# Designing a minibinder against an ArsR/SmtB family transcription factor

The target was an ArsR/SmtB family transcription factor from Streptosporangiales.

Target sequence: MRWLPEPARESLTLATVLHALSDPVRLELVRRARVTPDSTCAVLAEGMDVPMSTLTNHFRIMREAGVVSMAVDGRHRRIRVRADDLRDRLPGLLDLVLRLAETDQAPV

Starting binder: SPSEDDPNYTPIRIDKDGVYIKDENGNDLLVTITAEKLEKALENLDMFGADPDIQPRGDYAILFVEKKDHPMALKIFLEFEQ

Computed backbone of the complex, before any changes:
């Protein structure tokens, strides 16, 4: 299993992470990825009415911001929220954002 | 590496005019796509696990995807059609 490039833990910033979380599709993808770690991109996107090209950009944005890690596992890409890194550098942020997103009721 | 002889793979011709792919009804379709957009379409195929393998043939290339991934490939190429 090979991990794709991602920012170091110590380089994570509030602004970069907030920007990555500022989209309703990305919020839902992160919510799903936290519930079911190491799911493939296809599984995380299941049932979303979003073009595949847009989803690909969303996964790249989240990896490059340091919100998720992406591992190559054969032909599949598996997504994991960087929960420990985010808790260390931005304590409480992800929990609060996802809790508020739950009550937002915006469909994806 | 897949070849034209592998029954689990569908060869998809790509040349200067575009991507030659069967539509959902099995009819031949030419999807017009720029070289830049083709690269992005291949990246999308890879992201979603289609494991695309493109093999040059001089003036054209053959893209191999498993038959089960053909509907995904069609959808992606149509998203990038110019």

All structures and changes in binding described here came from computation, not from measurement.

## Helix 1 and helix 2 of the binder

The first variant, Phe48→His, left predicted binding about the same and was not kept. In the binder's helix 1, Phe48 lay against the target's Cys41, Ala42, Met52 and Leu55. Histidine gave up Ala42 but formed hydrogen bonds to Thr56 and the Met52 backbone. Its flat, polar ring may have traded some nonpolar contact for hydrogen bonding.

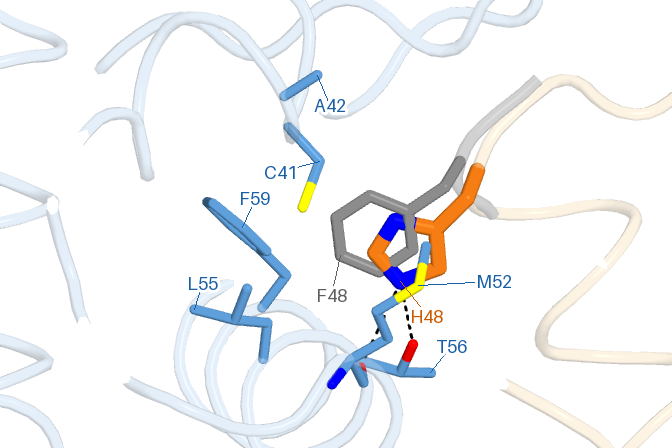
Phe48→His near the target's Cys41, Ala42, Met52, Leu55 and Thr56, with the old side chain gray, the new one orange and target residues blue. Each close-up shows one of several predicted models, with close polar atoms joined by dashes; the text follows the consensus of the predictions, so the two can differ.

Asn44→Ser/Lys75→Gln was a far better predicted binder and became the current lead. In helix 1, the shorter Ser44 kept asparagine's hydrogen bond to the target's Thr56, while its bond to the target backbone moved from Ser53 to Met52. In helix 2, Gln75 touched Met52 as lysine had, but without a positive charge. The binder's Met47 also reached the target's Phe59. The helices may have seated more snugly, though neither replacement could be credited alone.

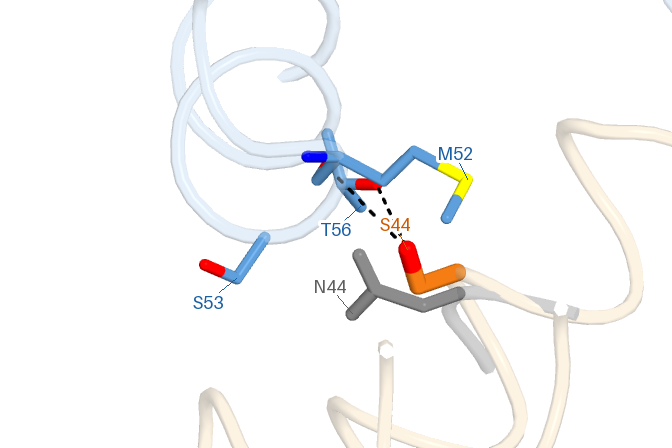
Asn44→Ser beside the target's Met52, Ser53 and Thr56.

Asp69→Phe/Ile76→Thr, both in helix 2, was predicted to destabilize the complex greatly. Phenylalanine could not maintain Asp69's salt bridge with the target's Arg75. The smaller, more polar threonine hardly reached the target's Met52, which Ile76 had covered, and the binder's Gln75 lost that contact too. Either change could have been responsible.

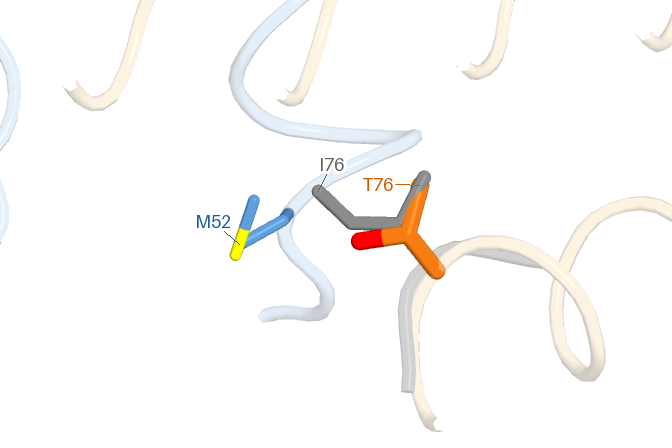
Ile76→Thr with the target's Met52.

Asp46→Glu gave a better predicted binder and was carried forward into the current lead. Both acids formed a salt bridge from helix 1 to the target's Arg77, and no other contact changed. Glutamate's extra methylene may have let the charges meet at a more comfortable geometry.

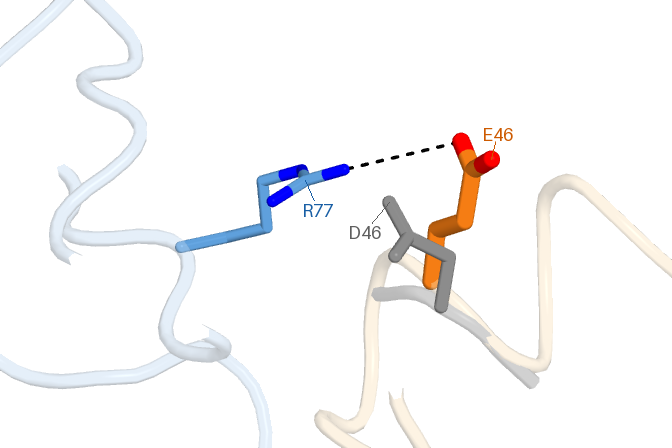
Asp46→Glu facing the target's Arg77.

With Phe48→Met, the design became a much poorer predicted binder. Methionine still met the target's Ala42 and Met52 but lost Cys41 and Leu55, and the binder's Ser44 lost its hydrogen bond to the Met52 backbone. Nonpolar character was apparently not enough, as a flexible chain fills space differently from a rigid ring.

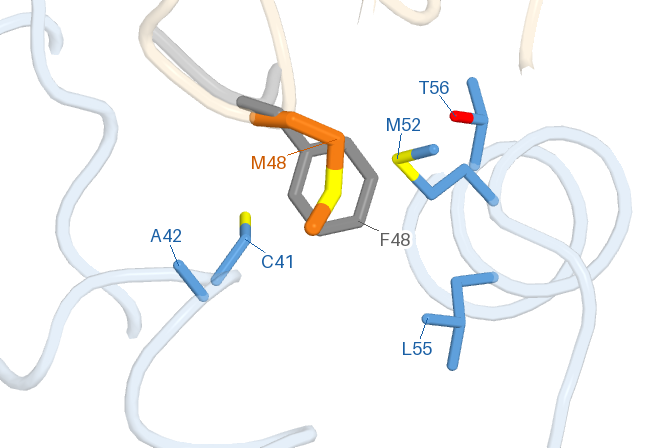
Phe48→Met among the target's Cys41, Ala42, Met52 and Leu55.

## Position 80 and the binder's outer surface

Phe80→Leu made little difference to predicted binding and was set aside. Leucine rested against the target's Ser53 as phenylalanine had, although the neighboring Glu79 of the binder fitted less closely against that serine. This spot on helix 2 did not seem to need a ring.

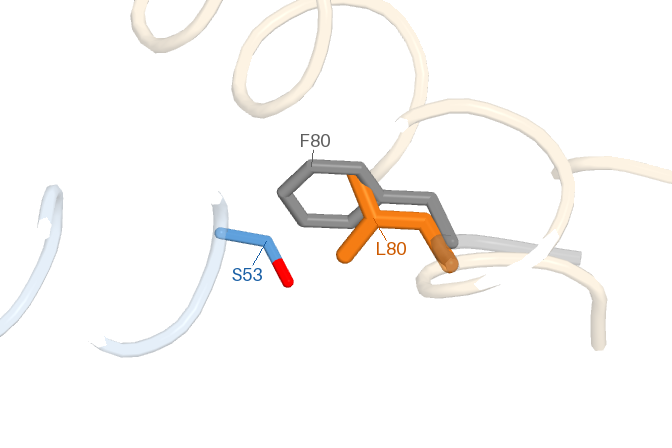
Phe80→Leu next to the target's Ser53.

Pro71→Lys/Phe80→Leu was likewise predicted to bind about as well as the current lead, which stayed unchanged. Leu80 behaved as before, and position 71 in helix 2 had no lasting contact with the target as either proline or lysine. The added charge thus had no obvious partner.

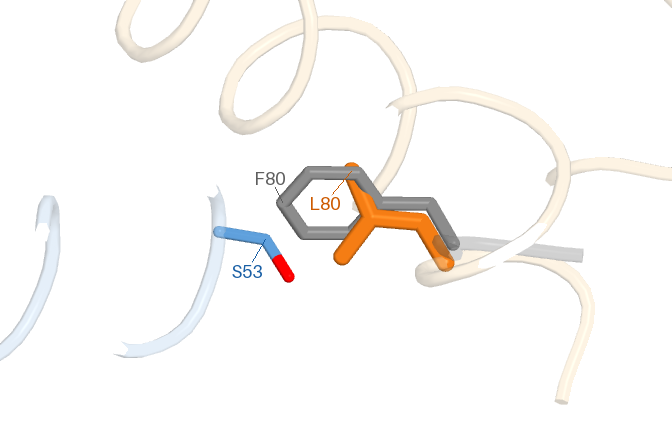
Phe80→Leu, from the variant with Pro71→Lys, beside the target's Ser53.

Lys22→Leu/Leu29→Lys had no clear effect on the predicted stability of the complex and was not adopted. These positions, in the binder's strands 2 and 3, stayed clear of the target before and after. Exchanging charged and nonpolar side chains there could affect folding or solubility, but it left the interface alone.

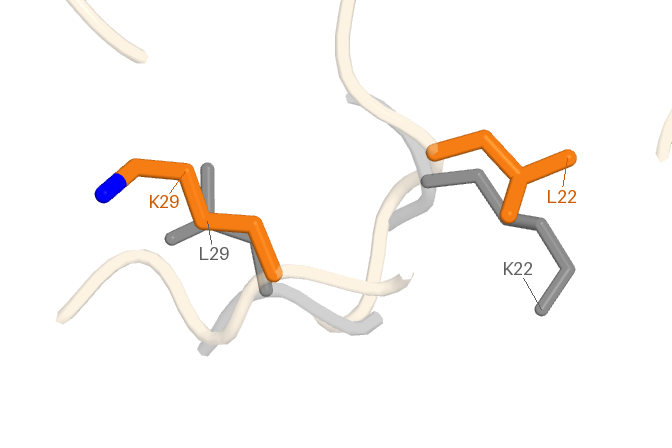
Lys22→Leu/Leu29→Lys, with no target residue near enough to be drawn.

## The target's Arg75 and Arg77

Glu46→Lys/Ala50→Arg was a far poorer predicted binder. Lysine abolished the salt bridge with the target's Arg77 and scarcely touched that residue. In the loop after helix 1, Ala50 had only grazed the target's Arg75, whereas Arg50 pressed against Arg75 and His76, bringing like charges together. Both replacements put positive charge near arginines, so repulsion and the lost bridge probably outweighed the added contact.

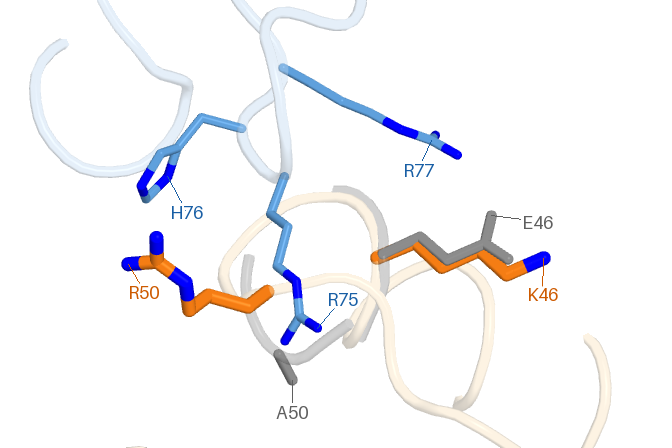
Glu46→Lys/Ala50→Arg near the target's Arg75, His76 and Arg77.

## Around the target's Met52 and Thr56

Phe48→Tyr was predicted to destabilize the complex severely. The ring still contacted the target's Cys41, Ala42, Met52 and Leu55, but the binder's Ser44 lost its hydrogen bond to the Met52 backbone. These contacts hardly explained so large an effect. Perhaps the added hydroxyl was crowded or lacked a partner, whereas the smaller histidine had found hydrogen bonds.

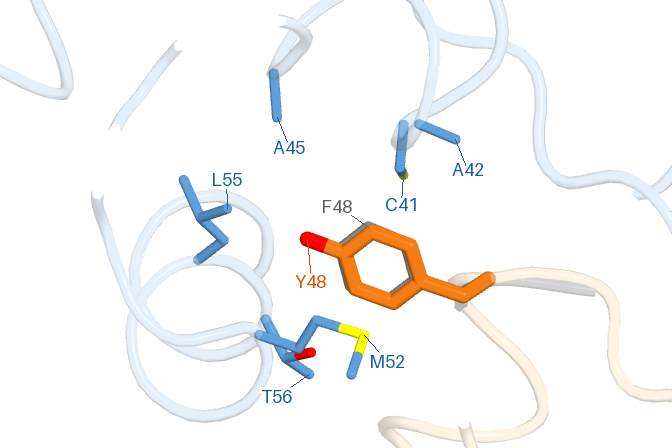
Phe48→Tyr with the target's Cys41, Ala42, Ala45, Met52 and Leu55.

Phe48→Met/Glu79→Ala produced a much poorer predicted binder. No reliable bound arrangement emerged, so the new contacts could not be assessed. In the current lead, Glu79 of helix 2 lay against the target's Pro51 and Ser53 and hydrogen-bonded to the Ser53 side chain and the backbone of Met52 and Ser53. Alanine's side chain cannot form such bonds, but Phe48→Met had already been very costly alone, leaving alanine's share unknown.

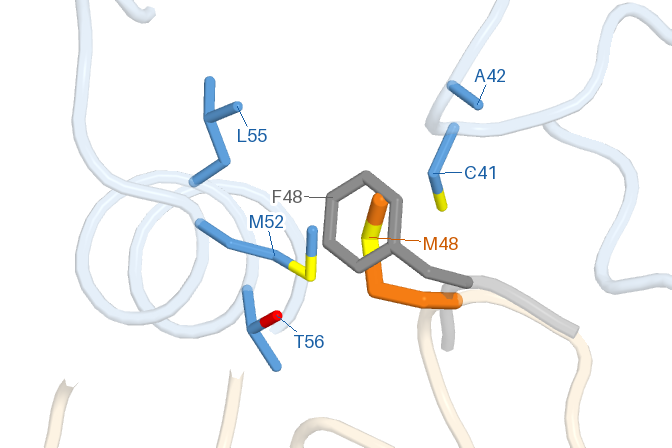
Phe48→Met, from the variant with Glu79→Ala, near the target's Cys41, Ala42, Met52 and Leu55.

For Gln75→Asp/Glu79→Tyr, the prediction was again a greatly destabilized complex. The binder's placement was too uncertain to interpret. Aspartate introduced a charge where Gln75 had touched the target's nonpolar Met52, and bulky tyrosine replaced the carboxylate that had bonded to Met52 and Ser53. Both were plausible liabilities, and they could not be separated.

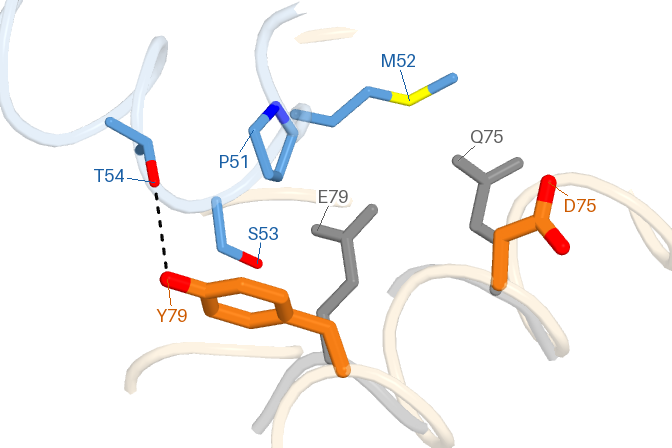
Gln75→Asp/Glu79→Tyr beside the target's Pro51, Met52, Ser53 and Thr54.

Glu43→Asn/Gln75→Val was a poorer predicted binder. Glu43 in helix 1 had leaned on the target's Thr56, which the shorter asparagine only brushed, while valine preserved position 75's contact with the target's Met52. The contacts pointed toward position 43, although valine's lower preference for helices might also have mattered.

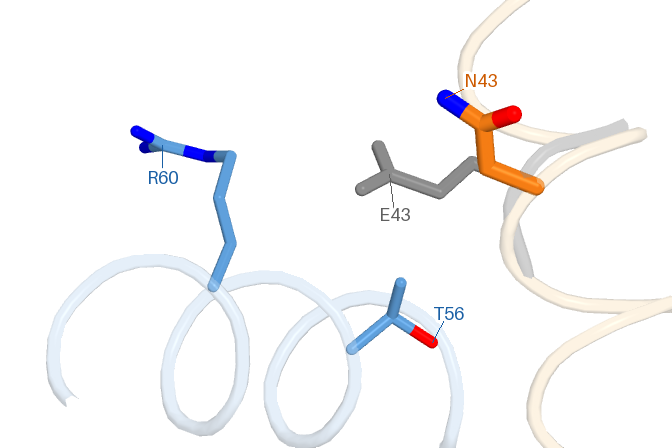
Glu43→Asn near the target's Thr56 and Arg60.

## The binder's N-terminal loop

Ser3→Thr left the predicted stability of the complex essentially unchanged and was not retained. Neither residue made a persistent contact with the target from this loop, so the extra methyl group presumably had nothing to engage.

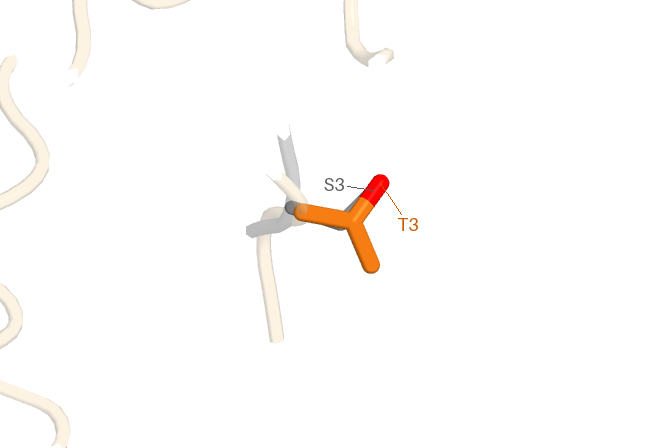
Ser3→Thr, with no target residue close enough to be shown.

## The contact face of helix 1

Phe48→Gly made the design a far poorer predicted binder. Of the target's Cys41, Ala42, Met52 and Leu55, glycine kept only a faint contact with Met52. Elsewhere in the binder, Met47 reached Met52 and the Ala50 backbone bonded to the target's Arg75, but Ser44 and Met72 lost their hold on Met52, and Asp51 lost its salt bridge with Arg75. Removing the ring seemed to unsettle the surrounding interface.

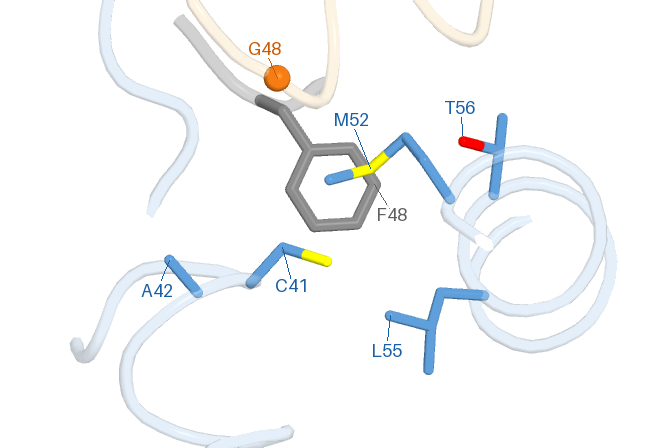
Phe48→Gly with the target's Cys41, Ala42, Met52 and Leu55.

Met47→Tyr was neither a better nor a poorer predicted binder, and methionine stayed. Both side chains lay against the target's Cys41, Thr56, Phe59 and Met70. Tyrosine gave up contact with Arg77 and gained a hydrogen bond to Arg63, apparently an even exchange. Unlike position 48, this site accommodated a hydroxyl-bearing ring.

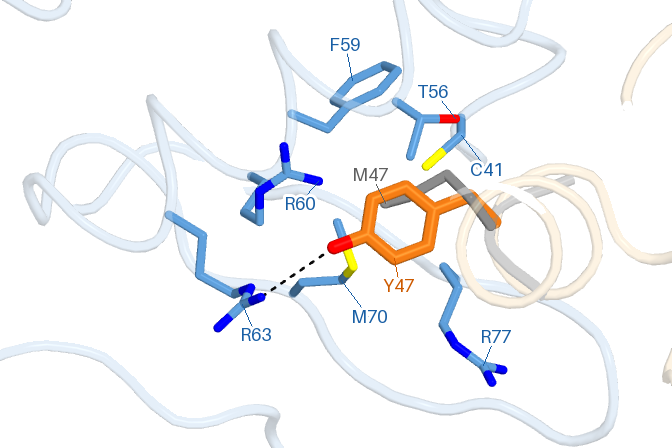
Met47→Tyr among the target's Cys41, Thr56, Phe59, Arg63, Met70 and Arg77.

Glu43→Arg was predicted to destabilize the complex. Arginine largely lost glutamate's contact with the target's Thr56, as asparagine had. It also reversed the charge near the target's Arg60, with which Glu43 had formed a salt bridge in the starting design, though not in the current lead. Lost contact and lost negative charge were both possible explanations.

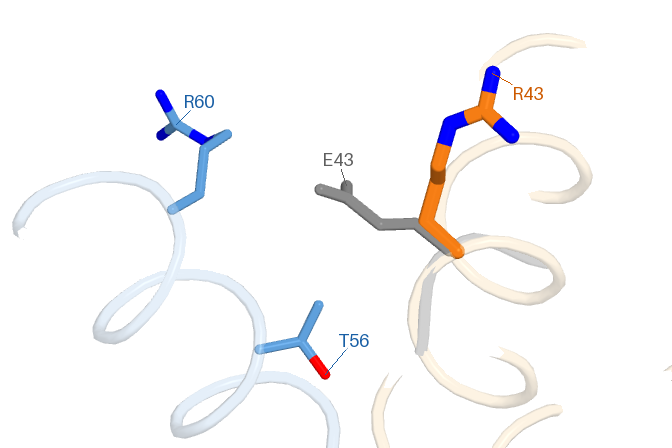
Glu43→Arg near the target's Thr56 and Arg60.

## The interface as a whole

The best design carried Asn44→Ser/Asp46→Glu/Lys75→Gln. It was a far better predicted binder than the starting design, and its interface was modelled with confidence.

Final binder: SPSEDDPNYTPIRIDKDGVYIKDENGNDLLVTITAEKLEKALESLEMFGADPDIQPRGDYAILFVEKKDHPMALQIFLEFEQ

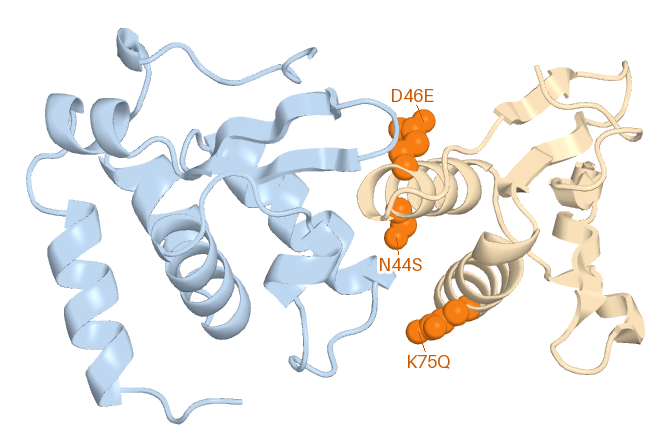
The final complex, with the target pale blue, the binder pale orange and side chains that differ from the start as orange spheres.

The predictions favor phenylalanine at binder position 48, against the target's Cys41, Ala42, Met52 and Leu55. Histidine was tolerated in the starting design, but methionine, tyrosine and glycine are best avoided. Position 47 suits a large, mostly nonpolar side chain, either methionine or tyrosine.

Around the target's Met52, Ser53 and Thr56, the predictions favor hydrogen bonds from the binder's Ser44 and Glu79, with Met72, Gln75 and Ile76 covering Met52. Positions 44, 75, 76 and 79 were changed only in combinations, so their individual roles are less certain. Position 80 accepts phenylalanine or leucine.

Near the target's arginines, the predictions favor acidic binder residues: glutamate over aspartate at 46 for Arg77, Asp51 and Glu66 as partners for Arg75, and glutamate at 43, beside Thr56 and near Arg60. They argue against adding positive charge at 43, or at 46 and 50 together, and suggest little gain from replacements away from the interface.